# A minibinder on the surface of a head decoration protein

The binder, a chain of 84 residues, covered a patch of loops and short strands on a head decoration protein from Zooshikellaceae. This surface mixed aromatic rings, prolines and isoleucines with backbone groups available for hydrogen bonding.

Target sequence: MIADSQHHSIAAQPIIITGNQPITTVTVTIAKGQKLKPYSVLGRDNKGQYRLSDKNANDGSEVPDCVLPYAMDTTSKETTAGVYTSICLNPAILQLGPGHTTDTVFQPLRERGILLQAPSIF

Starting binder sequence: DKEIIRKLRKARQRIENSYSKFKKSDEKTFTLDITMTLVKNGKSQRVHPPILMQKKDDAENIELAVETKLDELDEIEKYVKANQ

Folding the sequences together gives this model.
Amino acid sequence: MIADSQHHSIAAQPIIITGNQPITTVTVTIAKGQKLKPYSVLGRDNKGQYRLSDKNANDGSEVPDCVLPYAMDTTSKETTAGVYTSICLNPAILQLGPGHTTDTVFQPLRERGILLQAPSIF
Amino acid sequence: DKEIIRKLRKARQRIENSYSKFKKSDEKTFTLDITMTLVKNGKSQRVHPPILMQKKDDAENIELAVETKLDELDEIEKYVKANQ
């Protein structure tokens, strides 16, 4: 493979925080069976557990609720994770579940204190 | 740009030191709080590696979370160097 840099560094948008929103975290339970990338947008299911928000779900987790700041693997068991509940983020870094776009997650996240704003410096 | 890279490497060292100290401790929770501001062309942007809180009994996910944060700093450094 020749595309070693692949210019992905520019597309990766290394600027994560894009504004002056207070940053808060809480500890939540991530449901079993999740293989999550950093900045995955999560929803809370009807058992109070968090999973990648799938817009086509019908257990409550279809509603974007918080953002996971690191990779996580719960394939074997549920586990706990600290998640952002308030922050201002670059939308380009988000990992969105099925059916979601930056447009579909914008308002639900904003209502919870998670603002999406493009970087202004780079 | 050299100051930005120095700050990034200092943040990396803080994460590594904090994680090493945590692994040797009896603490049940790993927490990391790092804030950094990048300044370029008279503009500033706050870059904040996320706060981590993880229970010690999930060592594989704690290590994965730490690696995520270290990789994030490495990607920012690559981006800064590519735009010099």

Initially, the binder's second helix ran across target Pro14, Tyr39 and Tyr70, while its first two strands met target Ile121 and Phe122. All structures and outcomes here were computed from modelled interfaces rather than measured. Each mutant was built on, and compared with, the best design so far, called the template. Mutated positions always belong to the binder.

## Gln54→Ile and Ala65→Val

Gln54→Ile with Ala65→Val was predicted to diminish binding. The binder adopted a different pose, in which loop residue 54 lost its slight contact with target Thr80 and helix residue 65 exchanged target Tyr70 for Ile23. The branched valine may have been too bulky for alanine's place against the ring.

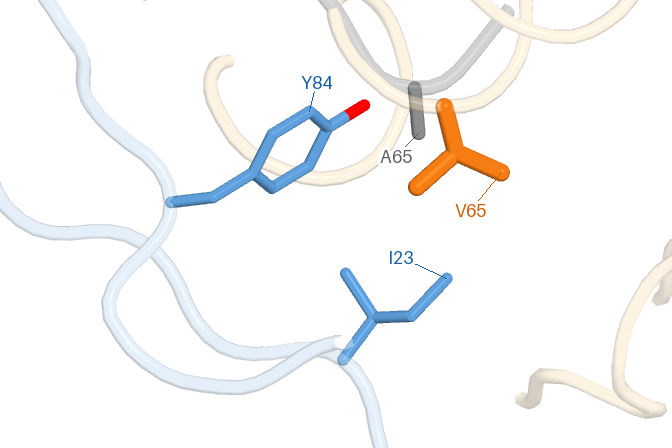
Ala65→Val near target Ile23 and Tyr84, with the old binder superposed on the new pose (old side chain gray, new orange, target residues blue). In every panel, a dashed line is a polar contact in that particular model; the description keeps to bonds found in a majority of the models.

## Gln45→Val and Glu72→Leu

The calculation strongly disfavored Gln45→Val with Glu72→Leu, finding no reliable pose. Gln45, in the second strand, had lain against target Thr18 and Ile121. Helix residue Glu72 had hydrogen-bonded to target Tyr39, which leucine's side chain could not do.

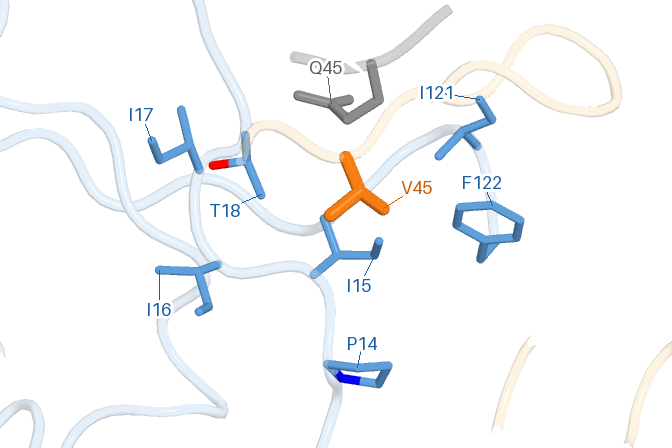
Gln45→Val near target Thr18, Ile121 and Phe122, with the mutant superposed on the earlier pose.

## Pro50→Phe and Lys69→Gln

Pro50→Phe with Lys69→Gln was predicted to boost binding greatly. In the third strand, proline had only grazed target Tyr84, whereas phenylalanine nestled among target Thr25, Pro69, Gly82 and Tyr84, probably burying more nonpolar surface. Helix residue 69 kept its hydrogen bond to the target Pro69 backbone but lost that to Tyr39. The pose shifted, and binder His48 bonded to target Tyr84. This mutant became the template.

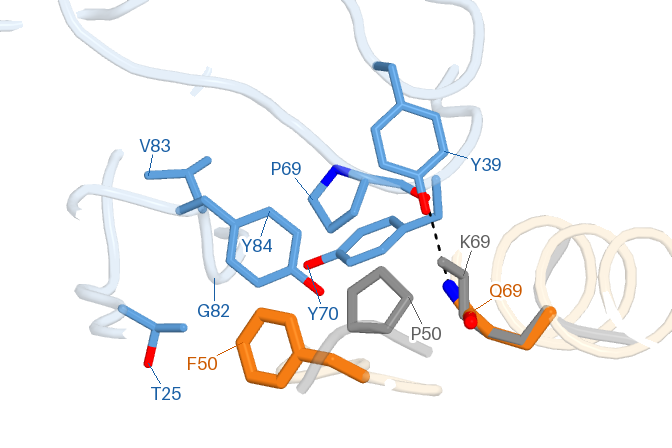
Pro50→Phe and Lys69→Gln among target Thr25, Tyr39, Pro69 and Tyr84.

## Ile51→Val and Gln54→Lys

Ile51→Val with Gln54→Lys was favored by the calculation and carried forward. Strand residue 51 still rested on target Tyr70 and residue 54 still brushed target Thr80, so their own contacts offered no explanation. Elsewhere, binder Leu38 regained target Phe122, and binder Leu52 settled against target Gly82.

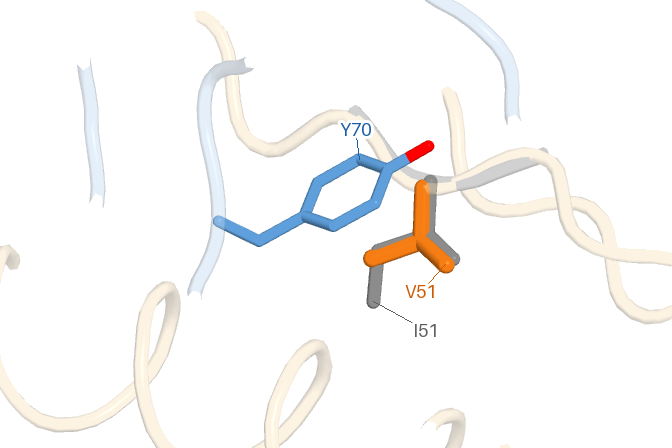
Ile51→Val beside target Tyr70.

## Lys54→Arg and Gln69→Leu

Lys54→Arg with Gln69→Leu sharply diminished predicted binding. Arginine gained hydrogen bonds to target Tyr70 and the Thr80 backbone, but leucine lost the bond to the target Pro69 backbone. Leaving that backbone without its partner may have outweighed the gains.

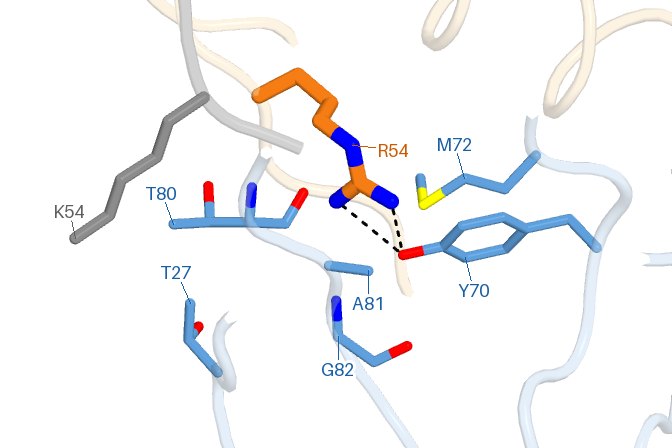
Lys54→Arg near target Tyr70, Thr80 and Ala81.

## Phe50→Pro and Ile76→Leu

Phe50→Pro with Ile76→Leu was heavily disfavored by the calculation. Proline made no lasting contact, vacating the hollow between target Thr25, Pro69, Tyr70, Gly82 and Tyr84, which was probably the main cost. In the helix, residue 76 also lost its packing against target Pro14.

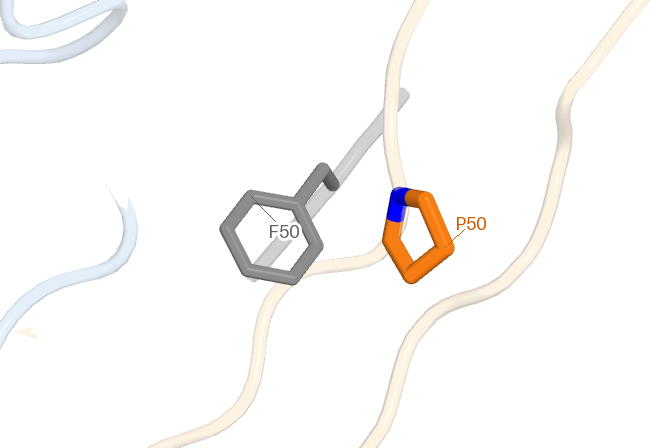
Phe50→Pro, with the old binder superposed on the new pose and no target residue near enough to draw.

## Gln45→Ile and Phe50→Tyr

Gln45→Ile with Phe50→Tyr left predicted binding essentially unchanged, and the template was retained. Isoleucine preserved the packing on target Ile15 and Phe122 but dropped a hydrogen bond to the Ser120 backbone. Tyrosine bonded to target Thr25 while losing Tyr84. Either aromatic ring apparently suited the hollow.

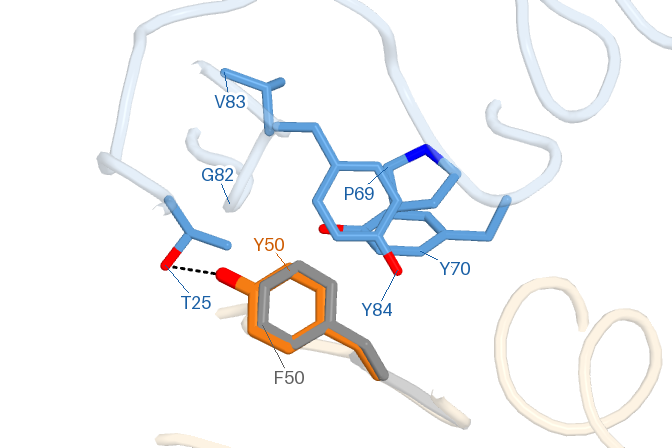
Phe50→Tyr among target Thr25, Pro69, Tyr70 and Tyr84.

## Val51→Tyr and Tyr79→Trp

For Val51→Tyr with Tyr79→Trp, the calculation predicted much weaker binding. The pose shifted, and residue 51 left target Tyr70 for Thr25. Near the helix end, tryptophan added target Ile15 and Phe122 to its Pro14 contact, but binder Lys43 and Arg46 lost contacts. The larger rings may have displaced the strands.

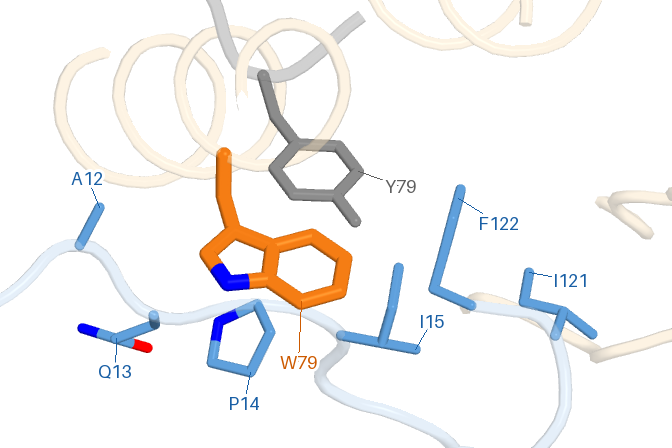
Tyr79→Trp near target Pro14, Ile15 and Phe122.

## His48→Leu and Tyr79→Trp

His48→Leu with Tyr79→Trp was also predicted to diminish binding greatly. Loop residue His48 had lain against target Ile23 and Tyr84 and hydrogen-bonded to the latter, while leucine held neither. Tryptophan traded target Pro14 for Gln13, Ile15 and Phe122. Its presence in both weakened mutants cast suspicion on it, though it was never tested alone.

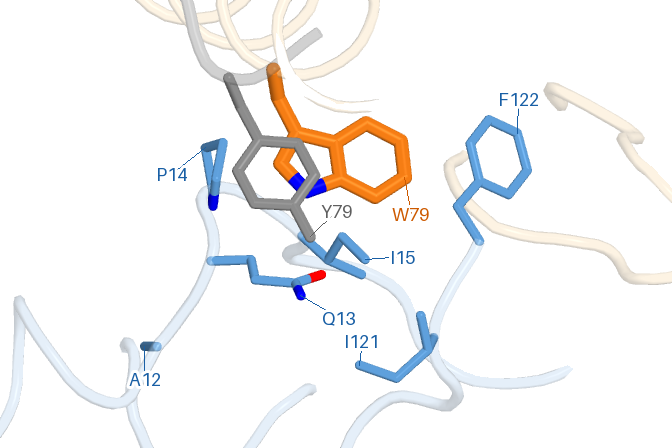
Tyr79→Trp near target Gln13, Ile15 and Phe122.

## Asp71→Glu and Ile76→Leu

Asp71→Glu with Ile76→Leu boosted predicted binding, giving a new template. The contacts did not show why: residue 71 had no lasting partner in either form, and leucine only skimmed target Pro14 and Ile15. Both replacements generally suit helices better, which may have helped. Leu76's success here pointed to Pro50 as the likelier liability in their earlier pairing.

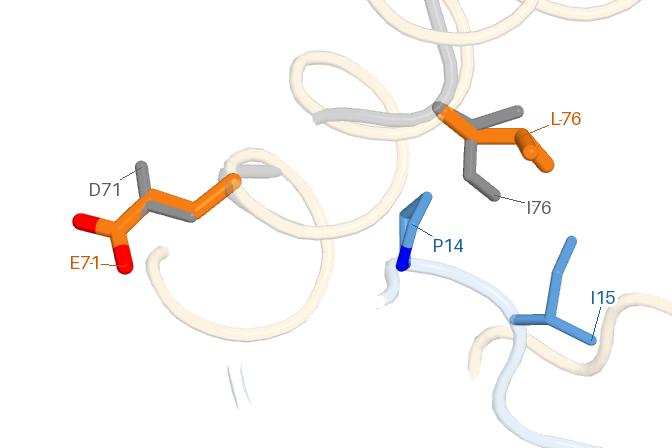
Asp71→Glu and Ile76→Leu, with target Pro14 and Ile15.

## Arg46→Glu and Leu52→Pro

The calculation strongly disfavored Arg46→Glu with Leu52→Pro. Arg46, in the second strand, had hydrogen-bonded to the backbone of target Gly19 and Gln21, whereas glutamate, a poor partner for carbonyls, kept only its packing on target Ile17. Proline, which lacks an amide hydrogen, lost Leu52's backbone bonds to target Tyr70 and Gly82.

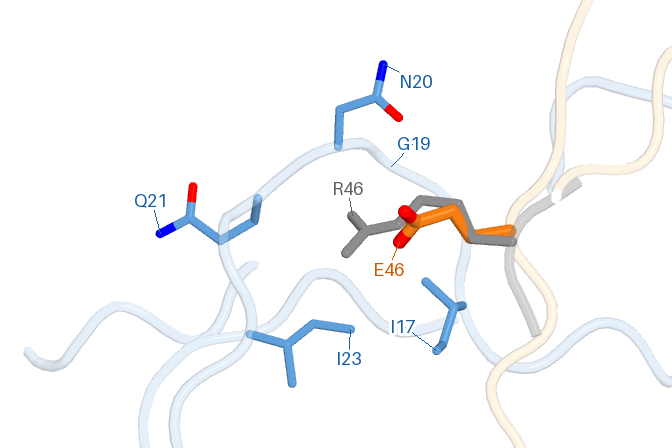
Arg46→Glu beside target Ile17, Gly19 and Gln21.

## Arg46→Lys and His48→Val

Predicted binding fell steeply with Arg46→Lys and His48→Val. Lysine conserved the charge yet merely brushed target Ile17 and Asn20, suggesting that arginine's broad guanidinium group mattered. Valine retained target Ile23 but lost Tyr84.

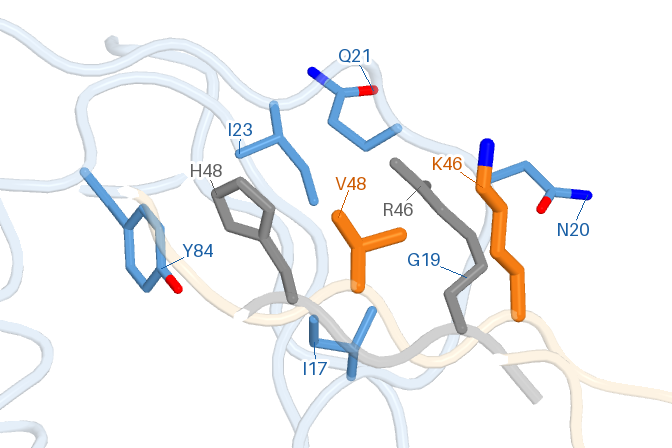
Arg46→Lys and His48→Val near target Ile17, Asn20, Ile23 and Tyr84.

## His48→Tyr and Leu76→Arg

His48→Tyr with Leu76→Arg was heavily disfavored by the calculation. In a shifted pose, arginine leaned on target Pro14, and tyrosine lay against target Ile17 and Ile23. Like leucine and valine before it, tyrosine failed to reproduce histidine's hydrogen bond to target Tyr84.

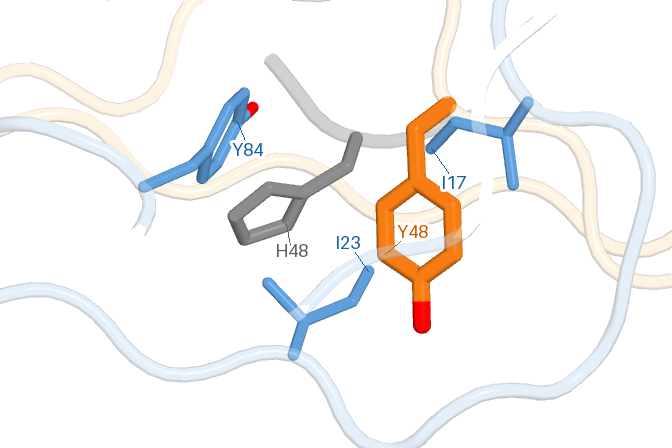
His48→Tyr near target Ile17, Ile23 and Tyr84.

## Leu38→Arg and Leu52→Gln

Leu38→Arg with Leu52→Gln was predicted to diminish binding severely, and no dependable pose emerged. Leu38, in the first strand, had rested on target Phe122, and Leu52 on target Gly82. Glutamine could in principle have kept the backbone bonds, so the loss of nonpolar packing at either position was a plausible cause.

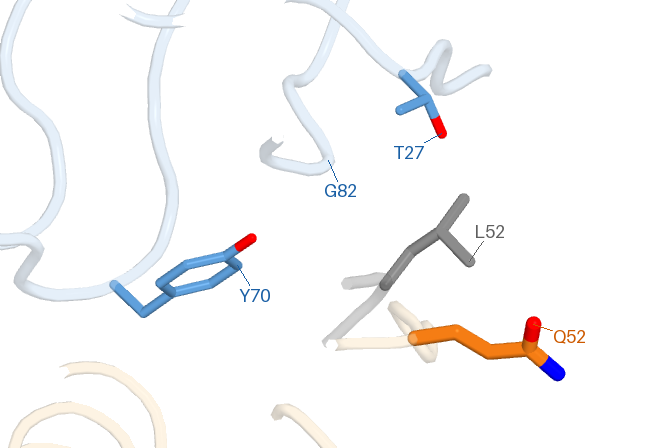
Leu52→Gln near target Thr27, Tyr70 and Gly82.

## Lys54→Leu and Ala65→Met

Lys54→Leu with Ala65→Met lowered predicted binding substantially. Residue 54 left target Thr27, methionine spread over target Pro69 and Tyr70, and the pose shifted. As with valine, a larger residue 65 may have crowded the interface, although both mutants also made residue 54 hydrophobic.

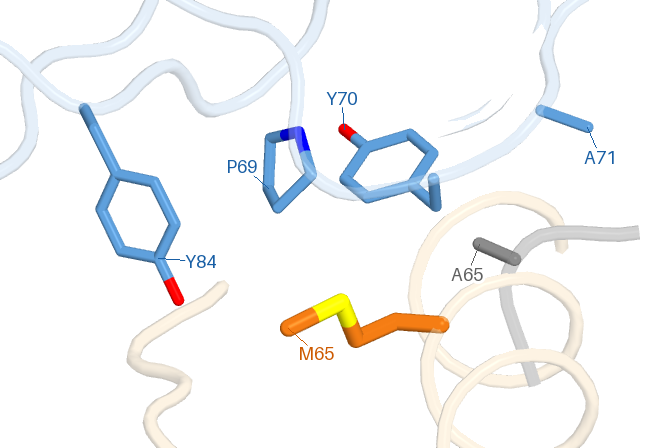
Ala65→Met against target Pro69 and Tyr70.

## Phe50→Ser and Lys54→Thr

The calculation strongly disfavored Phe50→Ser with Lys54→Thr. Threonine gave up target Thr27 and only grazed Thr80. Serine made glancing contact with target Pro69, Tyr70 and Tyr84 and, like proline, was probably too small to fill the hollow.

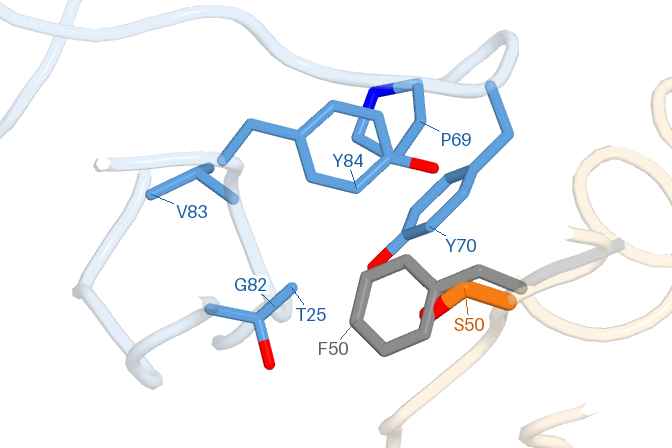
Phe50→Ser among target Thr25, Pro69, Tyr70 and Tyr84.

## Glu75→Arg and Val80→Leu

Glu75→Arg with Val80→Leu was predicted to weaken binding greatly. Residue 75 remained peripheral, near target Pro14, while leucine packed more closely than valine on target Phe122. Binder Gln45 lost that ring and binder Lys43 lost its bond to the target Ile121 backbone, so the helix may have gained at the strand's expense.

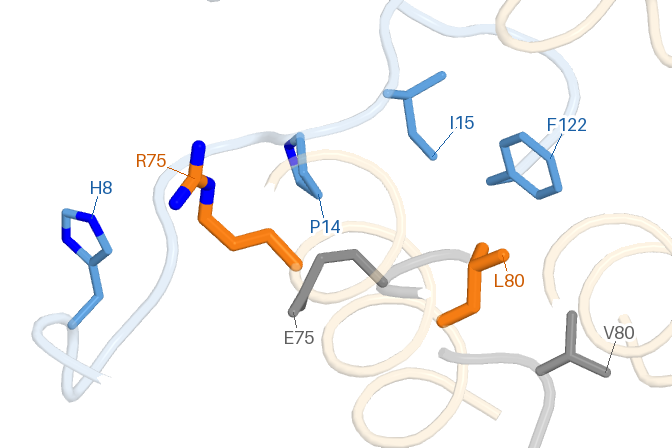
Glu75→Arg and Val80→Leu near target His8, Pro14 and Phe122.

## The final design

The best design was the template that emerged from Asp71→Glu and Ile76→Leu, which also carried Pro50→Phe, Ile51→Val, Gln54→Lys and Lys69→Gln. Its interface was modelled with confidence, and its predicted binding far exceeded that of the starting binder.

Final binder sequence: DKEIIRKLRKARQRIENSYSKFKKSDEKTFTLDITMTLVKNGKSQRVHPFVLMKKKDDAENIELAVETQLEELDELEKYVKANQ

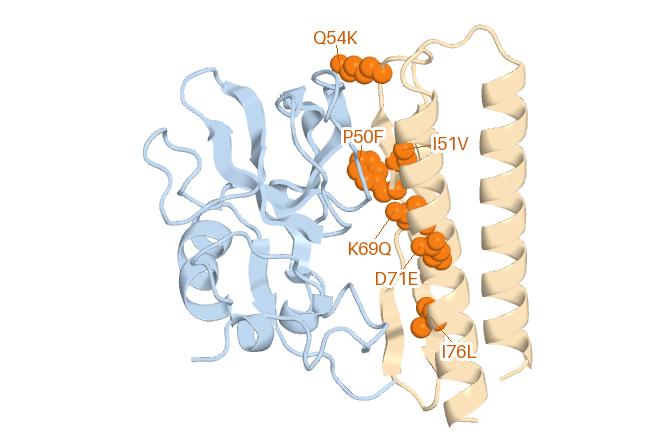
The whole final complex, with the target pale blue, the binder pale orange and side chains that differ from the start as orange spheres.

## What the target asked of a binder

Because mutations came in pairs, individual preferences remained inferences. The predictions most clearly favored an aromatic ring at binder position 50, filling the hollow beside target Pro69 and Tyr70. Around it, they favored His48 bonded to target Tyr84, Arg46 bonded to the backbone of target Gly19 and Gln21, and Leu52 paired through its backbone with target Gly82. Leu38 supplied a nonpolar partner for target Phe122.

Along the helix, the predictions favored a small residue at 65 against target Tyr70, and hydrogen-bonding side chains at 69 and 72 for the target Pro69 backbone and Tyr39. They disfavored mutants with proline or serine at 50, proline at 52, hydrophobic replacements for those polar anchors, or extra bulk at 51, 65, 79 and 80, where new contacts came with losses elsewhere.